User: How does a binder grip a surface where tryptophans and histidines sit among acidic and basic side chains, so that it must both cover rings and accommodate charges? The target is a transferase from Cellulomonas persica, possibly just one domain of it.

Target sequence: MGAMRKRYEELETDDGKVVRYRRHDNGGGLVAMTASVDPTAFVAETAWVDPGAQIGGGAHLGAHVWVEPDAVIGPHARLGTHVHVGRGAVLGAGTRLATRVTVGDGAQVVDRTRVPAEATIPPAAHITPATSHTLAA

Starting minibinder: MSEESFRRFLDRIKASLAGMDLSDREREAASEIYEALERASDPDEIFRILHRFKRRLRAGDPRGKDRVIWALEDIYLEFLEELRSQ

Modelled complex:
Amino acid sequence: MGAMRKRYEELETDDGKVVRYRRHDNGGGLVAMTASVDPTAFVAETAWVDPGAQIGGGAHLGAHVWVEPDAVIGPHARLGTHVHVGRGAVLGAGTRLATRVTVGDGAQVVDRTRVPAEATIPPAAHITPATSHTLAA
Amino acid sequence: MSEESFRRFLDRIKASLAGMDLSDREREAASEIYEALERASDPDEIFRILHRFKRRLRAGDPRGKDRVIWALEDIYLEFLEELRSQ
Repeated sequence: MGAMRKRYEELETDDGKVVRYRRHDNGGGLVAMTASVDPTAFVAETAWVDPGAQIGGGAHLGAHVWVEPDAVIGPHARLGTHVHVGRGAVLGAGTRLATRVTVGDGAQVVDRTRVPAEATIPPAAHITPATSHTLAA
Repeated sequence: MSEESFRRFLDRIKASLAGMDLSDREREAASEIYEALERASDPDEIFRILHRFKRRLRAGDPRGKDRVIWALEDIYLEFLEELRSQ
């Protein structure tokens, strides 16, 4: 199966480690070889998914989305342009994060929560539909 | 890649960085990245260089550099679109 075709890209991280990324078929985004990305998920060509991340079926990662290591993106979650998901953060199924949302490390966003544009979710925060409208930009 | 488009891209990056409120340390990092961009041979290399810069800025101050990052990423998307329209 295409032994002459390059199947991955390499990135030297700022700590000197080399991580291998592949282009995801649906959208063309860079996905770490050790990430688990459902084939039906859309990963934009300028999106970046790090080692150990898990991306559920039907999820949609927009342009310049960055999913850091071990983060979990639930099925059918929609992440707008420039969304950043910190290490180990968990986005529930059907969550909708508008453009430029930043999700802190280890934060949890409950299923079907809508997070407004440019919101900053603090590390380890627990965000529900009731609390999402109070987030600071 | 088109030399005209690439030079315009570099000019826009430089202007964007010059207009930002960056610390001395961040200015040094920005200068290093600009030099790397000047030597880039294709858009994928440019993308990787910009993403490396993004990681460096976020490692130093995870909340404070989003506007810098977004501006550069928008410039890249516009550059990519320009190339594809030629």

Expert: The starting design lays two helices across the target's strands and loops. Helix 3 covers the target's Trp48 and Trp66, while helix 4 meets its His64, His82 and Arg100. Every structure and outcome here is computed, and none has been checked by experiment. Each variant changes the binder and is compared with the incumbent, the best design so far.

User: Evaluate how Arg58Glu with Leu77Asn affects the starting design.

Expert: It probably underperforms by a wide margin. Arg58 lies against the target's Trp66 and hydrogen-bonds to its His84, while Leu77 covers its His64. The variant has no reliable docked structure, so there are no new contacts to inspect. Either the charge reversal or the lost hydrophobic cover could be responsible.

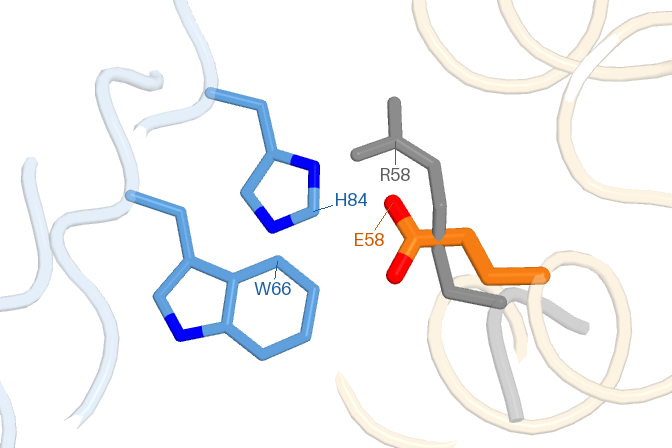
Arg58Glu laid onto the earlier design's pose near Trp66 and His84, with the old side chain gray, the new one orange and target residues blue. Only one of the repeated predictions is pictured each time, with dashes for its possible hydrogen bonds; the discussion ignores those that don't recur across predictions.

User: Do Arg63His and Glu73Tyr make this a better binder?

Expert: No, a worse one is predicted. Tyr73 still rests against the target's His64 and His82, but lacks the hydrogen bonds that Glu73 makes to them. In the binder's loop, position 63 trades a glancing touch on the target's Thr120 for packing on its Pro123. The missing hydrogen bonds are a plausible cause, though the changes aren't separated.

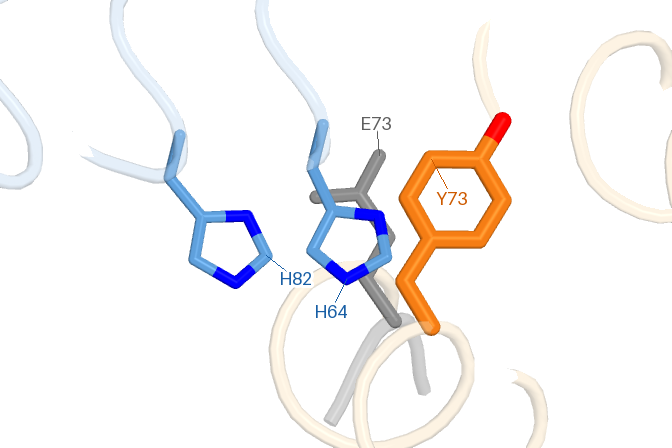
Glu73Tyr beside the target's His64 and His82.

User: Assuming the Trp70Tyr variant were built, would it beat the incumbent at binding?

Expert: Most likely yes, and by a lot. Both rings pack against the target's His82 and Arg100, so those contacts don't explain the gain. The smaller ring may let neighbors settle: the binder's Arg58 gains a salt bridge to the target's Asp105, and its Lys65 reaches the target's Thr102 and Glu118. This variant becomes the incumbent.

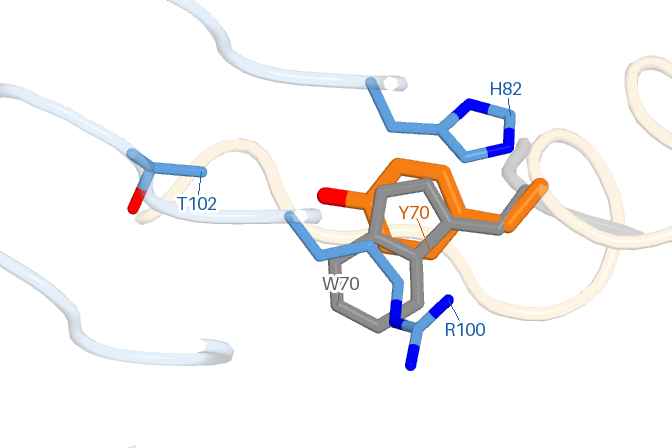
Trp70Tyr with the target's His82, Arg100 and Thr102.

User: Does the Lys54Arg variant show enhanced affinity?

Expert: No, predicted affinity is comparable. Lys54, on helix 3, lies on the target's Trp66 and hydrogen-bonds to the backbone of its His64. Arginine does both and also reaches the backbone of its His82, to no evident benefit. Either long cation seems to serve, and lysine stays.

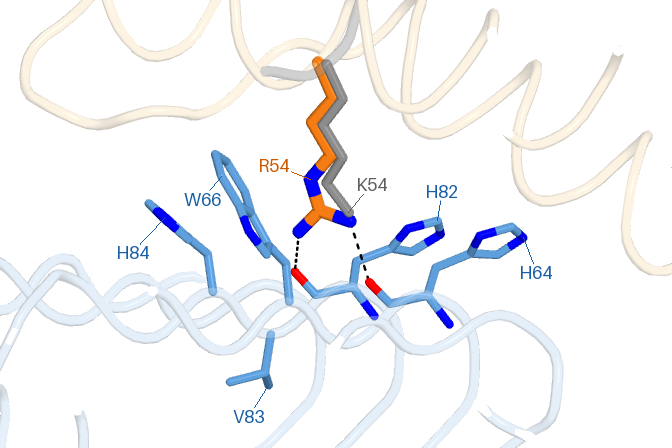
Lys54Arg near the target's His64, Trp66 and His82.

User: Evaluate how Glu73Asp affects the binder compared with the incumbent.

Expert: It probably underperforms badly. Aspartate keeps the charge and still hydrogen-bonds to the target's His64 and His82, but the binder's Lys54 loses its hold on the target's His64 and Trp66. A side chain one carbon shorter may reach the histidines only by pulling the rest of the interface out of place.

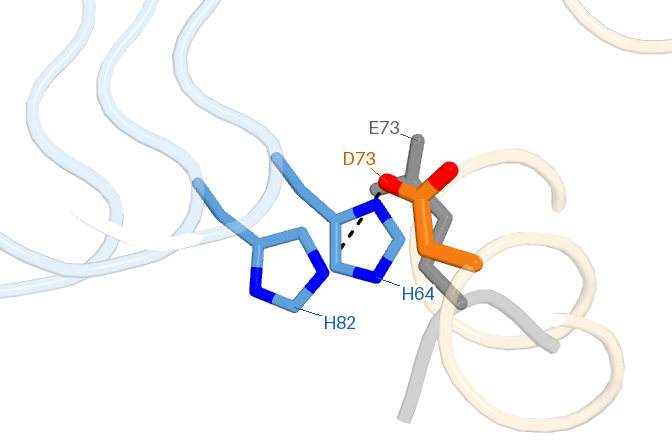
Glu73Asp with the target's His64 and His82.

User: Do Arg48Lys and Arg58Glu improve binding?

Expert: No, the prediction is much worse, with no trustworthy binding pose. In the incumbent, Arg48 pairs with the target's Glu9, and Arg58 with its Glu68 and Asp105. Lysine preserves the first charge, whereas glutamate would face acids. Arg58Glu is the likelier culprit, since both variants carrying it dock poorly, but it isn't tested alone.

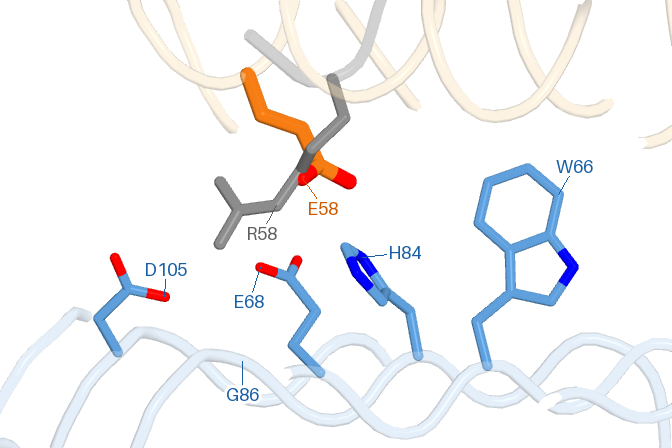
Arg58Glu near the target's Trp66, Glu68, His84 and Asp105.

User: If a variant with Arg55Gln and Leu77Phe were built, would it beat the incumbent?

Expert: Probably not; it would fall far short. Arg55 packs against the target's Leu11 and Trp66, hydrogen-bonds to its Tyr21 and forms a salt bridge with its Asp50. Glutamine keeps these partners but not the charge pairing. Phe77 leaves the target's His64 for its His82, Thr99 and Arg100, and the whole binder shifts, so either change could be disruptive.

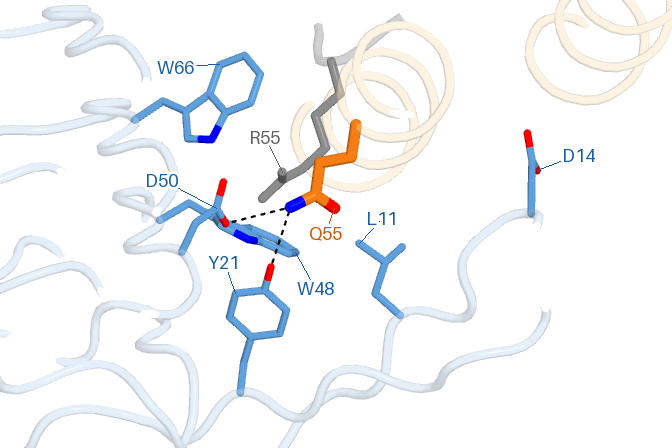
Arg55Gln among the target's Leu11, Tyr21, Asp50 and Trp66.

User: Does combining Arg48Gly, Arg55Gln, Tyr70Phe and Tyr76Phe enhance affinity?

Expert: No, computed affinity is greatly diminished. Gly48 cannot pair with the target's Glu9, Gln55 retains only its Trp66, and Phe76 slips off its Thr46. Phe70 touches more of the target, adding His84 and Thr102. The lost salt bridges may matter most, but the blame can't be divided.

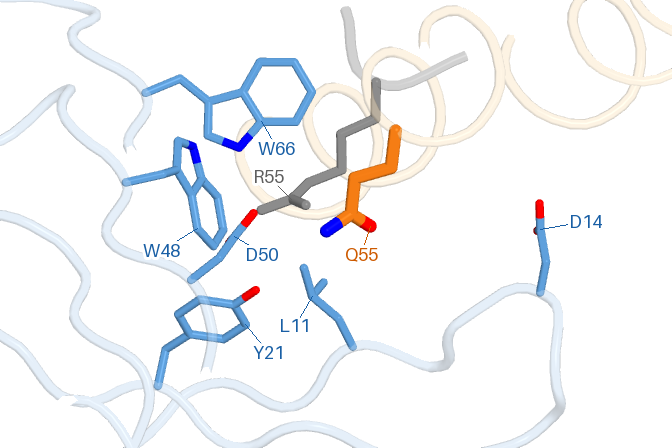
Arg55Gln near the target's Tyr21, Asp50 and Trp66.

User: Evaluate Arg55Ile with Gly64Leu against the incumbent.

Expert: It probably underperforms. Isoleucine covers the target's Trp66 but has no polar tip for its Tyr21 or Asp50. The binder's Leu64 finds no lasting partner where glycine grazes the target's Thr102, and neighboring Lys65 loses contacts. Hydrophobic bulk appears to be an incomplete substitute for arginine, though Leu64 may share the cost.

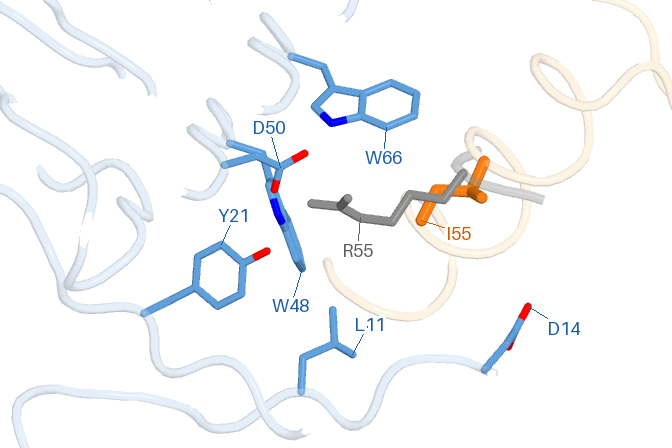
Arg55Ile with the target's Leu11, Tyr21, Asp50 and Trp66.

User: Does Lys65Arg make a better binder?

Expert: No, a worse one in the prediction. Lys65, early in helix 4, rests on the target's Thr102 and hydrogen-bonds to the backbone of its Glu118 and Ala119. Arginine holds no stable contact. Despite the same charge, its broader tip apparently doesn't reach that loop from this position.

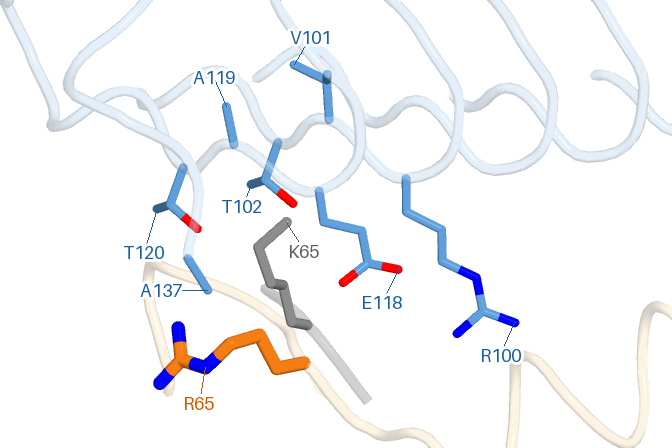
Lys65Arg near the target's Thr102, Glu118 and Ala119.

User: Would a variant with Lys54Leu, Arg56Met, Tyr76Arg and Arg84Tyr beat the incumbent?

Expert: Probably not; it would trail far behind, and no convincing complex is predicted. Leucine cannot donate Lys54's hydrogen bond to the target's His64 backbone, and tyrosine cannot form Arg84's salt bridge with its Glu45. Tyr76 normally rests on the target's Thr46, while Arg56 only brushes its Asp14. No single change can be blamed.

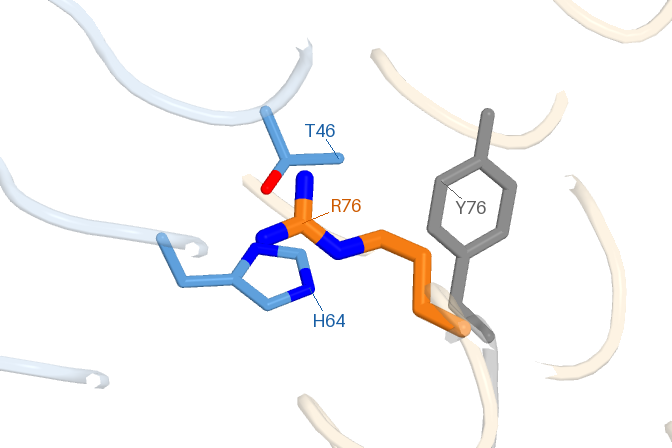
Tyr76Arg laid onto the earlier design's pose near the target's Thr46 and His64.

User: Does Arg48Tyr give enhanced affinity over the incumbent?

Expert: No, modelled affinity is comparable. The salt bridge to the target's Glu9 becomes a hydrogen bond, and the ring packs against its Leu11, Leu30 and Trp48. Added packing may offset the lost charge pair. The change isn't carried forward.

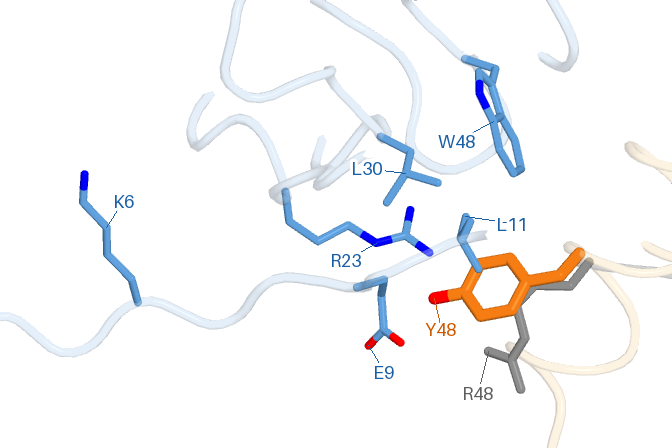
Arg48Tyr among the target's Glu9, Leu11, Leu30 and Trp48.

User: Evaluate how Phe47Gln with Arg48Lys affects the binder.

Expert: It probably outperforms the incumbent. Phe47, on helix 3, packs against the target's Leu30, Thr46, Trp48 and His64. Glutamine keeps only Trp48 of these, but hydrogen-bonds to the target's Arg23 and Glu45 backbone. Lys48 preserves the salt bridge to the target's Glu9 and also lies on its Trp48. This edge of the site seems to welcome polar partners, though the credit belongs to the pair. Both changes enter the incumbent.

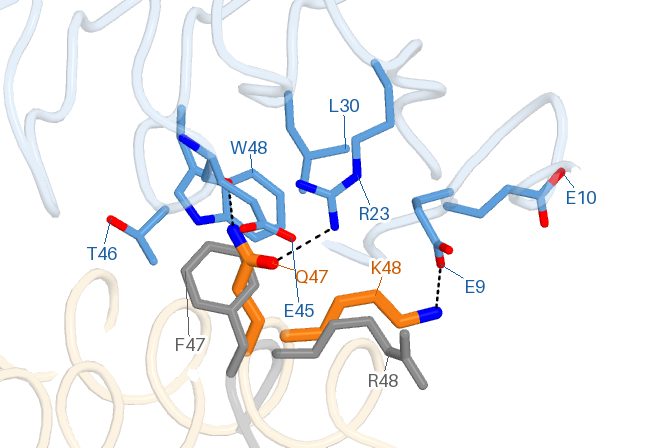
Phe47Gln and Arg48Lys near the target's Glu9, Arg23, Glu45 and Trp48.

User: Do Ser5Leu, Arg25Glu, Ser41Glu and Tyr70Lys make it a better binder?

Expert: No, it is expected to be much worse. The first three positions have no lasting target contact before or after. Lys70 still lies against the target's His82 and Arg100, but replaces a ring with a positive charge beside that arginine. Repulsion is the natural suspect, although the distant changes could affect the binder's fold.

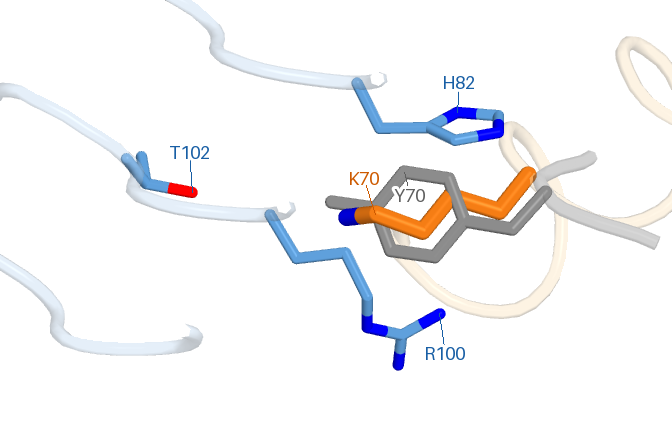
Tyr70Lys beside the target's His82 and Arg100.

User: Assuming Arg55Met and Arg84Ser were built in, would the variant beat the incumbent?

Expert: Probably not; it would lose by a wide margin. Methionine keeps the target's Leu11 but gives up its Tyr21, Asp50 and Trp66. Ser84, far along helix 4, no longer reaches the target's Glu45. The binder shifts, plausibly because both salt bridges help to position it.

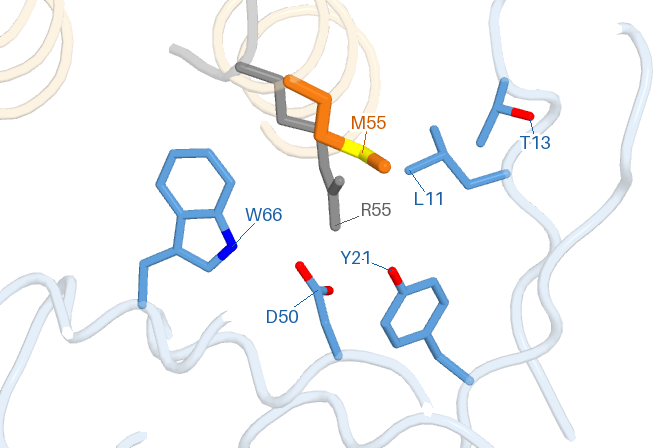
Arg55Met near the target's Leu11, Tyr21, Asp50 and Trp66.

User: Does the Glu73His variant show enhanced affinity?

Expert: No, predicted affinity drops sharply. His73 packs against the target's His64 and His82 and keeps the backbone hydrogen bond to His64, but loses the bond to His82. Together with the tyrosine and aspartate variants, this suggests that the position needs both a carboxylate and glutamate's reach.

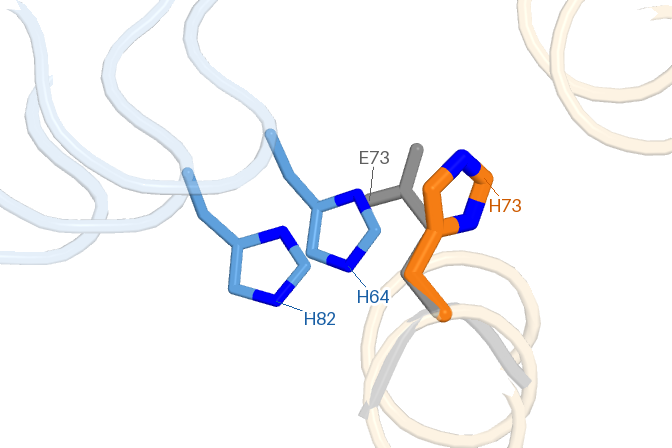
Glu73His with the target's His64 and His82.

User: Evaluate the combination of Asp44Ser, Gln47Arg, Lys65Asn and Glu73Asp.

Expert: It probably underperforms severely. Ser44 hydrogen-bonds to the target's Glu9 but gives up salt bridges to its Arg5 and Arg23. Arg47 brings a positive charge beside that same Arg23, and Asn65 lets go of the target. Asp73 still bonds to the target's His64 and His82, yet that change is costly on its own, so the others' shares are uncertain.

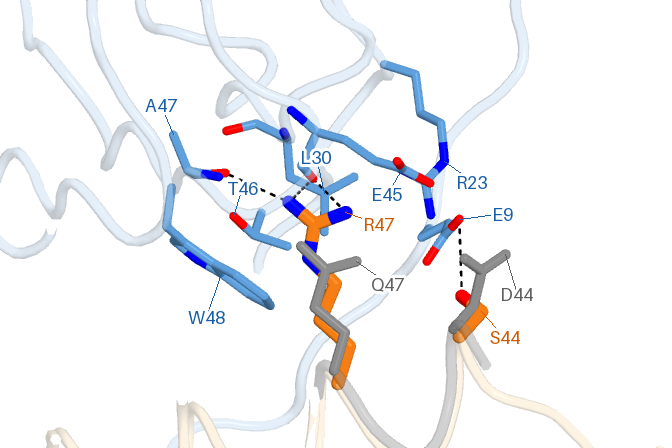
Gln47Arg and Asp44Ser near the target's Glu9, Arg23, Glu45 and Trp48.

User: Do Ser31Arg, Arg58Lys, Lys65Ser and Leu77Asp make a better binder?

Expert: Yes, they are predicted to. Lys58 stays against the target's Trp66 and His84, without arginine's hydrogen bond. Asp77 adds a hydrogen bond to the target's His64, which leucine can only cover. Ser65 gives up lysine's contacts, but the binder's Arg63 moves in on the target's Thr102 and Arg100 backbone, perhaps compensating. Position 31, on helix 2, remains away from the target. None of these changes is isolated, and all are kept.

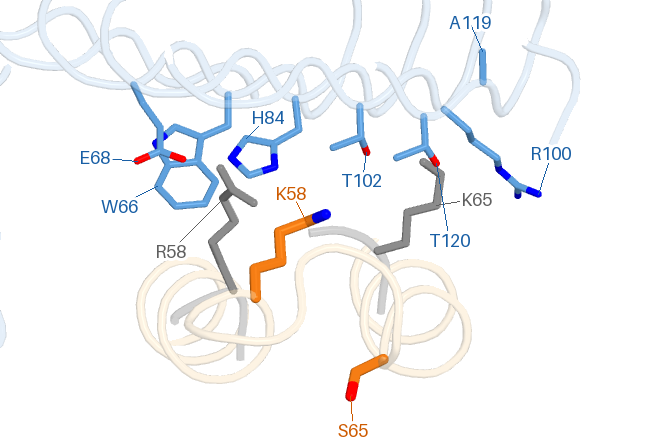
Arg58Lys and Lys65Ser near the target's Trp66, His84, Thr102 and Thr120.

User: Which design comes out best overall?

Expert: That last variant, which carries Ser31Arg, Phe47Gln, Arg48Lys, Arg58Lys, Lys65Ser, Trp70Tyr and Leu77Asp. Its interface is modelled with confidence, and it is predicted to bind far better than the start.

Final sequence: MSEESFRRFLDRIKASLAGMDLSDREREAAREIYEALERASDPDEIQKILHRFKRRLKAGDPRGSDRVIYALEDIYDEFLEELRSQ

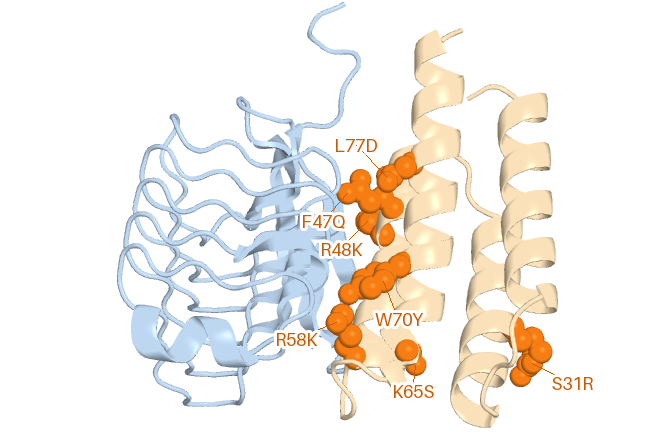
The final complex, with the target pale blue, the binder pale orange and side chains that differ from the start as orange spheres.

User: What does this target want from a binder?

Expert: On helix 3, the predictions favor long, positive side chains at 54, 55 and 58, whose stems lie across the target's Trp66. Lysine or arginine serves at 54 and 58, while Arg55 also pairs with the target's Asp50. The binder's His51 covers the target's Trp48 and Trp66. Nearby, the binder's Asp44 and Gln47 engage the target's Arg23, and its Lys48 meets the target's Glu9.

On helix 4, they favor tyrosine at 70 against the target's His82 and Arg100, the clearest gain from a single change, and glutamate at 73 beside its His64 and His82. In the best design, the binder's Asp77 bonds to the target's His64 and its Arg84 to the target's Glu45. The target's Thr102 and the loop from Glu118 to Thr120 take hydrogen bonds from a basic side chain, supplied by either Lys65 or Arg63 of the binder.

The predictions argue against shortening Glu73 or replacing it with a ring, and against arginine at 65. Less firmly, because these changes come with others, they disfavor an acid at 58, a neutral residue at 55, and positive charges at 47 or 70, where the target presents its own arginines.